# A nanobody against a MarR family regulator, one step at a time

The surface this nanobody covers is made of several helical stretches and their adjoining loops, where arginines and polar side chains mix with methionines and aromatic rings. It belongs to a MarR family winged helix-turn-helix transcriptional regulator from Rhodobacterales.

Target sequence: MKVGQKMQSNFAAAILIEKIVRETYTKRSSTAIQPLQWSILRYLQRTPDAQCTMSMLANFLGLTHGPVVRAISTLVKRGLVEQTANLQDARSKTLTLTKAGHEALKLDPILGIASRIGSLPENDRQQFVKLVRSLAMYPVKEDLSENEVNTSN

Starting nanobody: QVQLVESGGGLAQAGGSLRLSCAASGRTLSGYDMAWFRQPPGKEREFVAAGFALDGATYYADSVKGRFTISRDNAKNTVYLQMNSLKPEDTAVYYCAASVWISFRSLRSGGYWGQGTQVTVSS

All structures and outcomes here come from computational prediction, and none was measured. Residues are numbered sequentially along each chain, without an antibody numbering scheme. Each step alters the template, meaning the best design so far. CDR1, CDR2 and CDR3 are the nanobody's variable loops.

## 1. V100P and S109G

In CDR3, Val100 rests against the target's Tyr43, Arg46 and Thr47, while Ser109 hydrogen-bonds to the backbone of target Asn59. Replacing both is predicted to destabilize the complex greatly. The variant cannot be placed reliably, so its contacts are unknown. Proline may distort the loop, and glycine lacks serine's hydroxyl; either could be responsible.

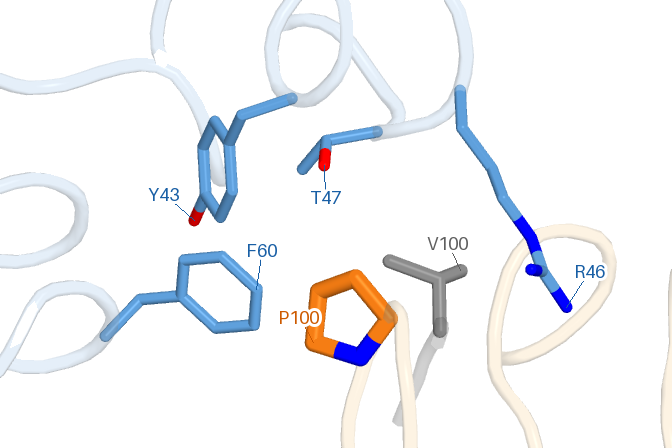
V100P beside target Tyr43, Arg46, Thr47 and Phe60, with the old side chain gray, the new one orange and target residues blue. These views use one predicted model apiece and draw its polar contacts as dashes; the text follows the consensus of the predictions, so the two can differ.

## 2. F52Q

Phe52 in CDR2 lies against target Arg133. With glutamine there, the modelled interaction gets much weaker, and no dependable binding arrangement emerges. An aromatic ring offers arginine a broad, flat surface, which a flexible amide probably cannot match.

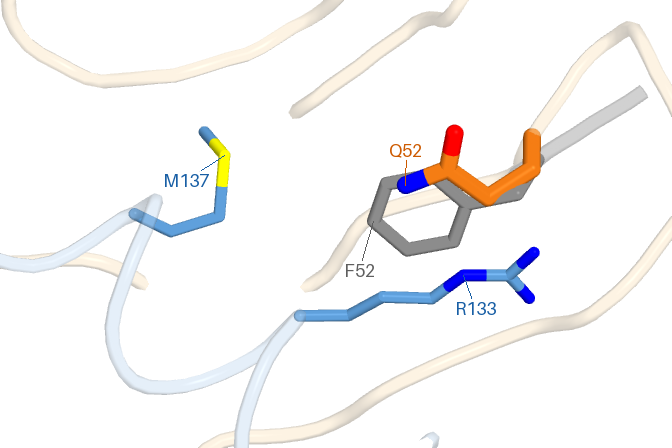
F52Q with target Arg133 and Met137.

## 3. L54Q and W101R

Leu54 in CDR2 and Trp101 in CDR3 both touch target Arg46. Trp101 also meets target Phe60 and hydrogen-bonds to the backbone of target Arg42. The pair of replacements is predicted to be very harmful, leaving the nanobody's position uncertain. Lost nonpolar surface and a new positive charge beside Arg46 are both plausible causes.

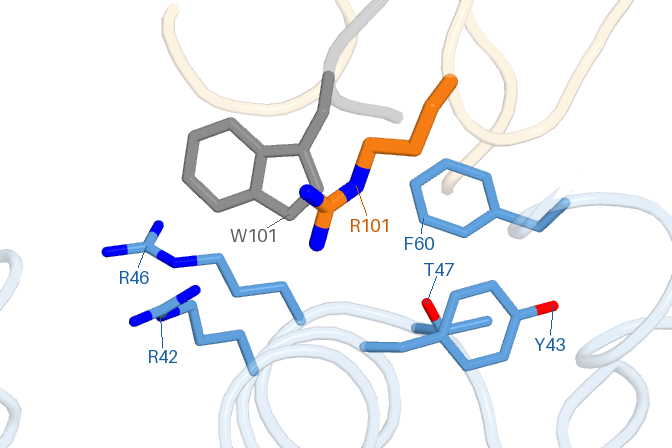
W101R among target Arg42, Tyr43, Arg46, Thr47 and Phe60.

## 4. A57I and Y59R

In CDR2, Ala57 grazes target Arg133, and Tyr59 covers target Ser134 and Met137. Together the replacements are predicted to destabilize the complex severely. With no trustworthy structure, the cause is a guess: isoleucine may crowd the interface, or arginine may be repelled by the target's Lys130 and Arg133.

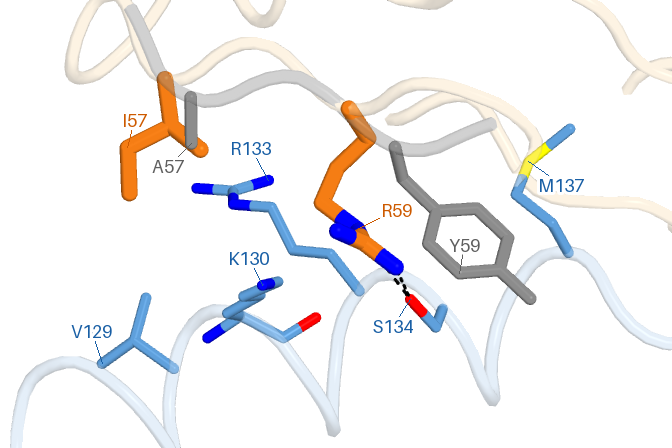
Y59R and A57I with target Val129, Lys130, Arg133, Ser134 and Met137.

## 5. S99R

Ser99 in CDR3 makes only glancing contact with target Phe60. Arginine makes the modelled interaction far weaker, so the starting design remains the template. No convincing docked arrangement is found. A small residue with little contact may still occupy a spot too tight for a long, charged one.

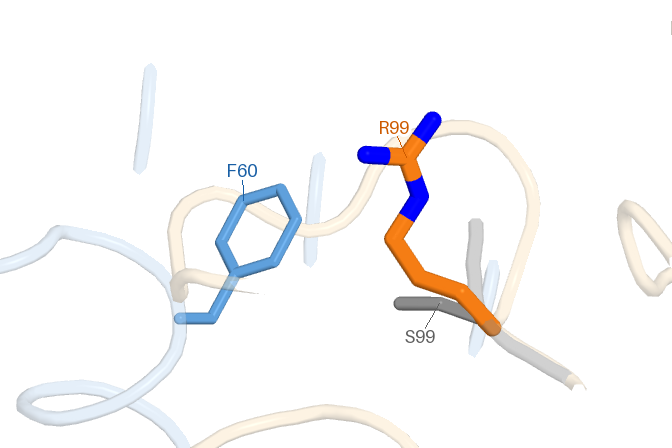
S99R near target Phe60, with the variant overlaid on the template's pose.

## 6. A50V

Ala50 in CDR2 has no consistent contact with the target. Valine is predicted to be helpful, and it joins the template. It makes no consistent contact here either, so contacts do not explain the gain. Its extra bulk may support neighbouring side chains within the nanobody.

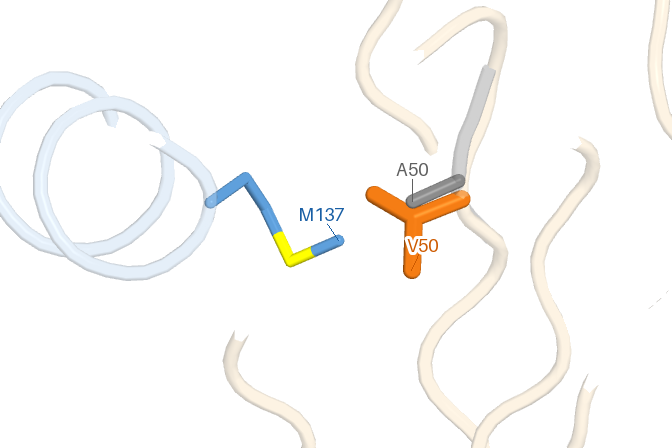
A50V with target Met137.

## 7. S99R

Ser99, which just brushes target Phe60, becomes arginine again, now alongside the nanobody's Val50. The replacement is once more predicted to be very harmful, and the binding geometry remains unresolved. Val50 apparently does nothing to make arginine acceptable here.

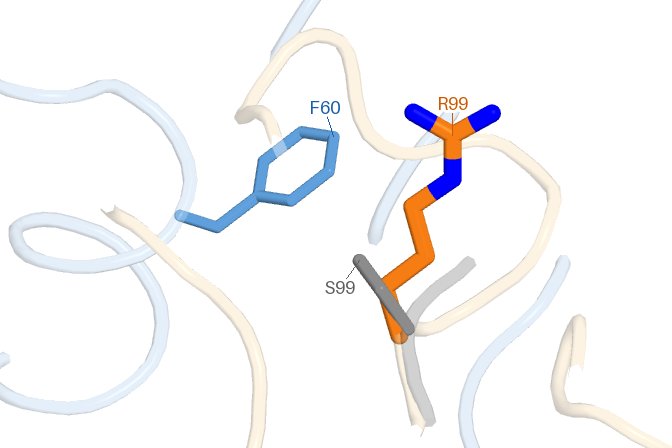
S99R superimposed on the template's pose, next to target Phe60.

## 8. G31V and Y59I

Gly31 in CDR1 makes a backbone hydrogen bond to target Arg46. In this template, Tyr59 both touches and hydrogen-bonds to target Ser134. The modelled interaction gets stronger, and both replacements are carried forward.

Val31 keeps the backbone bond, and Ile59 lies against target Lys130 and Ser134. The gain comes despite losing the tyrosine's hydrogen bond and the one from Trp101 to target Arg42. Valine may stiffen CDR1, and isoleucine may suit the hydrocarbon stem of the lysine, but their shares cannot be separated.

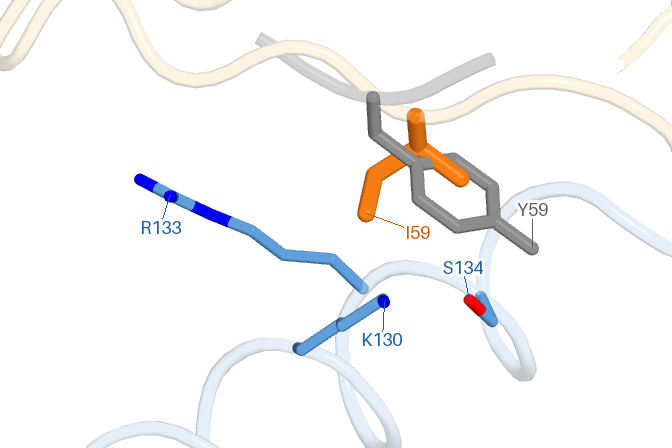
Y59I with target Lys130, Arg133 and Ser134.

## 9. F104P and R108S

Phe104 in CDR3 forms a backbone-to-backbone hydrogen bond with target Ala136 and leans on target Met137 and Pro139. The nanobody's Arg108 has no regular partner. This step is predicted to destabilize the complex greatly.

Pro104 touches Ala136 and Met137 without the hydrogen bond, and Ser108 finds no partner. The nanobody shifts, pulling its Phe37 and Ile59 away from their target contacts. Proline has no backbone NH to donate, which makes it the likelier culprit, though R108S may contribute.

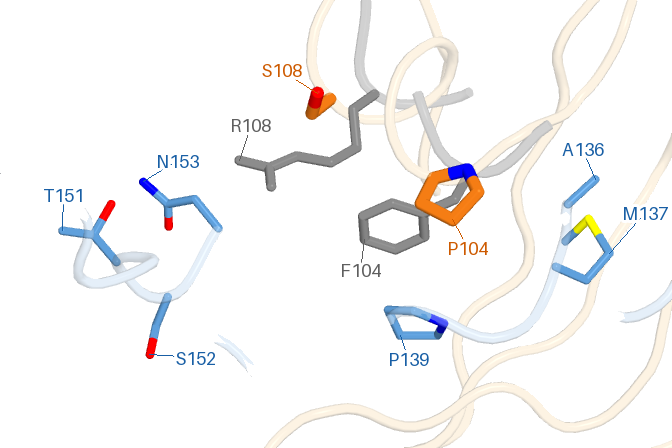
F104P and R108S with target Ala136, Met137, Pro139, Thr151, Ser152 and Asn153.

## 10. F52D

Phe52, resting on target Arg133, now becomes aspartate. The modelled interaction gets much weaker. Asp52 does keep the contact and even forms a salt bridge with Arg133. Elsewhere, Trp101 gains contact with target Arg42, while Ile102 loses target Met137. Taken with F52Q, this suggests that a ring matters more here than a complementary charge.

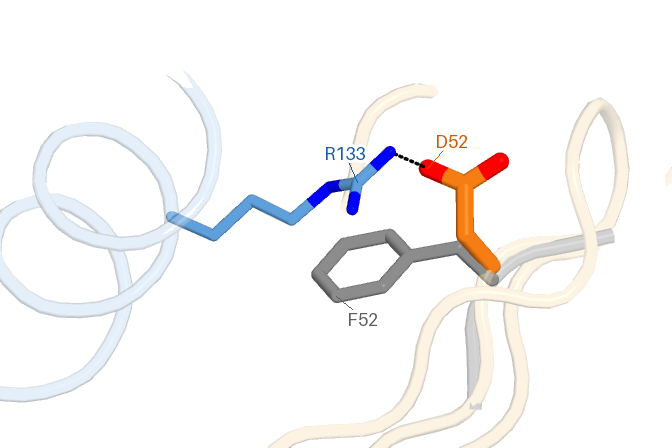
F52D beside target Arg133.

## 11. S109T and Y112M

Ser109 bonds to the backbone of target Asn59, and Tyr112, also in CDR3, skims target Met56. The pair is predicted to be harmless but brings no clear gain, so the template is unchanged.

Thr109 keeps the bond, presumably through its own hydroxyl, and reaches target Gly62. Met112 only grazes target Gln51. Phe104 gains target Leu144 while Ile59 loses target Lys130 and Ser134, so gains and losses may cancel.

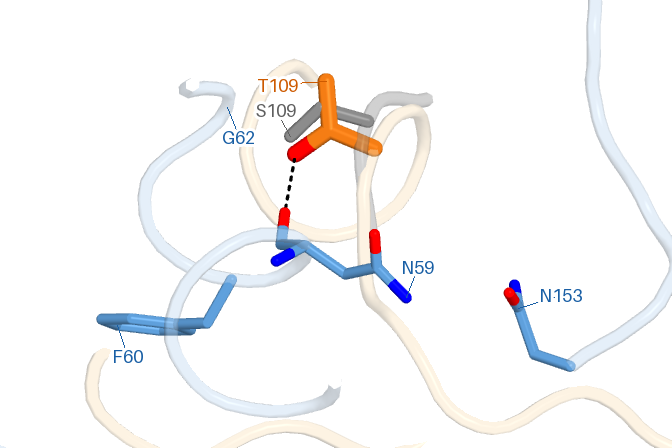
S109T with target Asn59, Phe60, Gly62 and Asn153.

## 12. V31G and F104P

The backbones of Val31 and Phe104 bond to target Arg46 and Ala136 respectively, and Phe104 also touches target Met137 and Pro139. Replacing both is predicted to be very harmful.

Both hydrogen bonds disappear, although Pro104 still meets Met137 and Pro139. The nanobody moves, gaining contact with target Pro48 but losing the salt bridge from its Asp33 to Arg46. Glycine was workable at position 31 in earlier templates, so suspicion again falls mainly on proline.

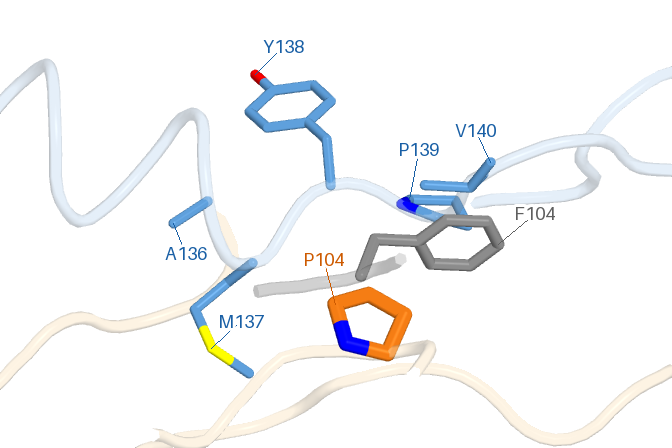
F104P with target Ala136, Met137, Tyr138, Pro139 and Val140.

## 13. F52Y and Y112F

Phe52, against target Arg133, gains a hydroxyl, while Tyr112, at the edge of target Met56, loses one. The combination is predicted to stabilize the complex and becomes the template.

Tyr52 stays on Arg133, and Phe112 settles against target Gln51 and Met56. The nanobody's Val2 now also meets Gln51, and its Val31 and Tyr32 reach target Pro48. Closer packing along this target loop may explain the gain, though neither replacement is tested alone.

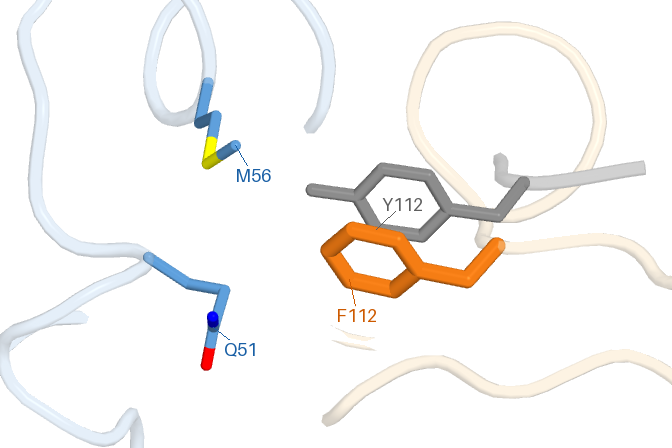
Y112F with target Gln51 and Met56.

## 14. D33W

Asp33 in CDR1 forms a salt bridge with target Arg46. With tryptophan, the modelled interaction becomes far weaker. Trp33 merely brushes target Arg133, and the nanobody changes position. Trp101 gains target Arg42 and Tyr43, but Val31 loses target Arg46 and Pro48. Both the missing charge and the added bulk probably disturb the fit.

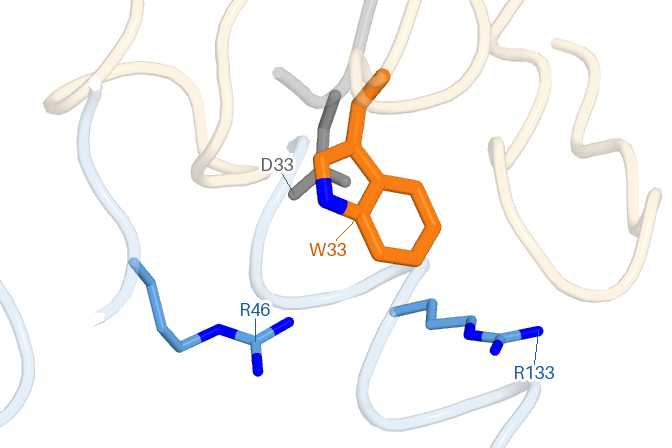
D33W with target Arg46 and Arg133.

## 15. D55Y

Asp55 in CDR2 pairs its charge with target Arg133. Tyrosine is predicted to be harmful, though less so than the previous replacement. Tyr55 finds no lasting contact, and Ile59 loses target Lys130. A new backbone bond between Gly110 and target Asn59 apparently cannot make up for the salt bridge.

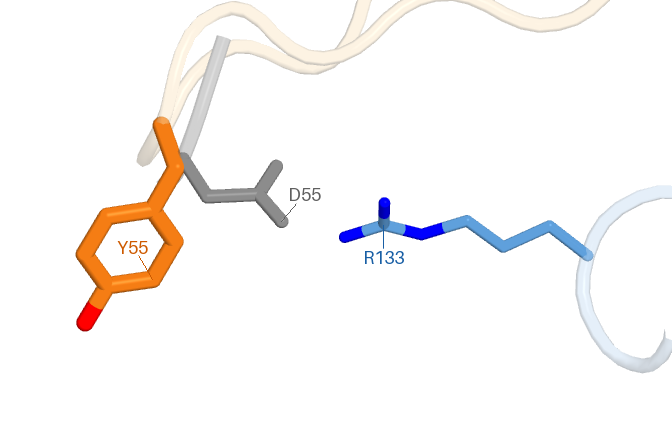
D55Y near target Arg133.

## 16. A57Y and S109D

Ala57 lightly touches target Arg133, and Ser109 bonds to the backbone of target Asn59. These replacements are predicted to destabilize the complex.

Tyr57 lies against target Lys130 and Arg133, but Asp109 loses the hydrogen bond and only skims Asn59 and Gly62. At target Gln51, the nanobody's Arg27 gains contact as Val2 and Tyr32 lose it. Charged aspartate cannot donate a hydrogen bond as a hydroxyl can, which may explain the result, although Tyr57 could also be at fault.

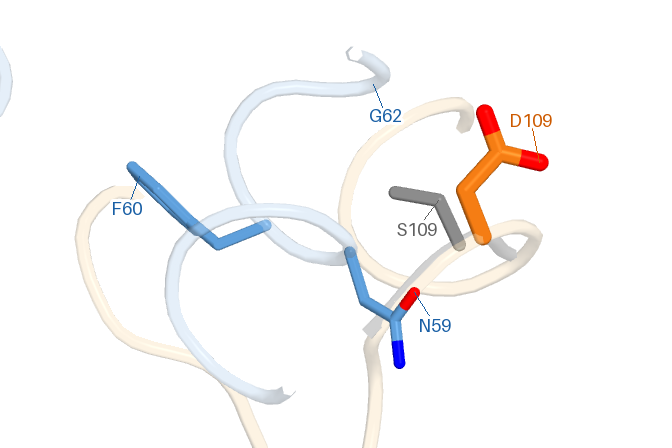
S109D with target Asn59, Phe60 and Gly62.

## 17. V100P and S109G

The pair from step 1 returns on the current template, where Val100 touches target Tyr43, Arg46 and Phe60, and Ser109 still bonds to target Asn59. The modelled interaction again gets much weaker.

This time a shifted complex can be inspected. Pro100 touches Tyr43 and Phe60 and makes a backbone bond to Arg46, while Gly109 loses the serine's bond. The nanobody's Val2, Tyr32 and Ile59 all lose contacts, suggesting that a reshaped CDR3 misaligns distant parts of the interface.

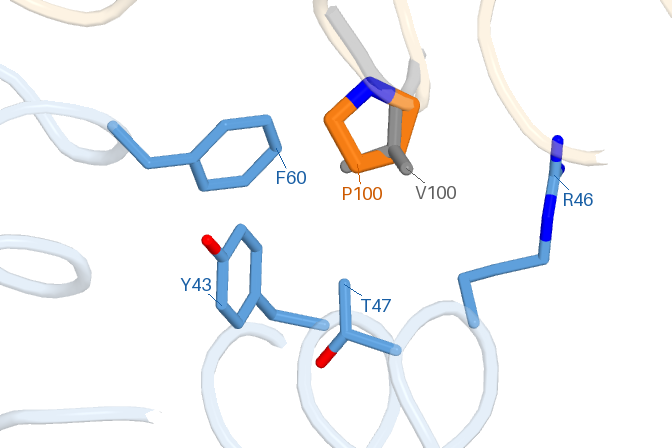
V100P with target Tyr43, Arg46, Thr47 and Phe60.

## 18. Y52H

Tyr52 lies against target Arg133. Histidine is predicted to be harmless, with no clear benefit, so the template keeps tyrosine. His52 holds the same contact, although Val2 slips from target Gln51. Phenylalanine, tyrosine and histidine all serve where glutamine and aspartate do not, which points to a need for a flat ring.

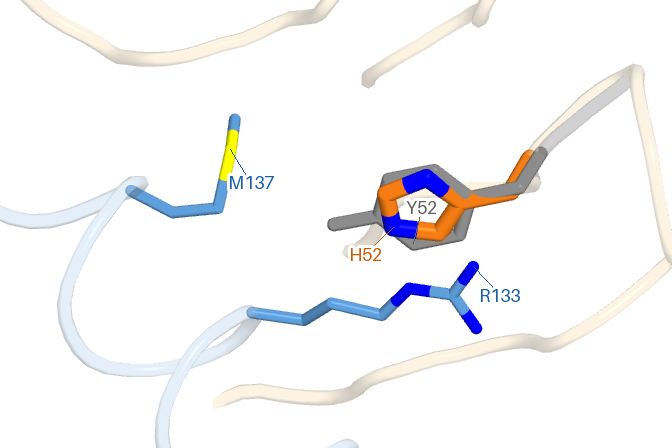
Y52H with target Arg133 and Met137.

## What this target wants from a binder

The best design is the template from step 13, carrying G31V, A50V, F52Y, Y59I and Y112F. Its modelled interaction is far stronger than that of the starting nanobody, and its interface is predicted with confidence.

Final sequence: QVQLVESGGGLAQAGGSLRLSCAASGRTLSVYDMAWFRQPPGKEREFVAVGYALDGATIYADSVKGRFTISRDNAKNTVYLQMNSLKPEDTAVYYCAASVWISFRSLRSGGFWGQGTQVTVSS

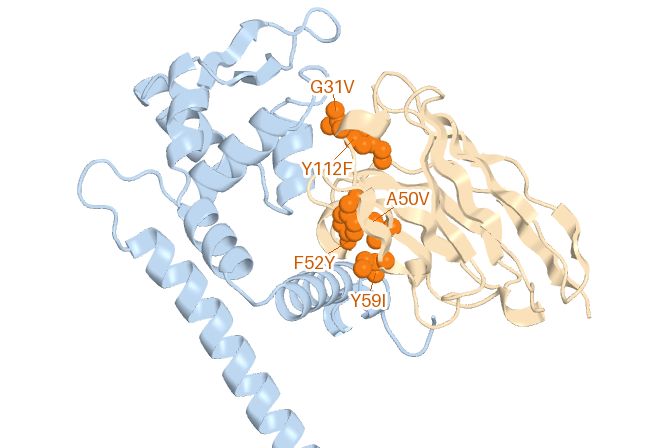
The whole final complex, with the target pale blue, the nanobody pale orange and side chains that differ from the start as orange spheres.

The predictions favor giving the target's Arg46 and Arg133 both an acidic partner and a surface to lie against. Arg46 pairs with the nanobody's Asp33 and is flanked by Leu54, Val100 and Trp101. Arg133 pairs with Asp55 and prefers an aromatic ring at position 52.

They also favor nonpolar cover for the target's Phe60 and Met137. Val100 and Trp101 meet the former, while Phe37, Phe47, Ile102, Phe104 and, in the final model, Val50 surround the latter. The target's backbone appears best served by a free NH at nanobody position 104 and a small hydroxyl side chain at 109. Valine is favored at 50. Val31, Ile59 and Phe112 also suit the modelled interface, although each arrived as part of a pair.

The predictions argue against removing the acids at 33 and 55, removing the ring at 52, or placing arginine at 99. Less certainly, because these came in pairs, they disfavor proline at 100 or 104, arginine at 59 or 101, and glycine or aspartate at 109.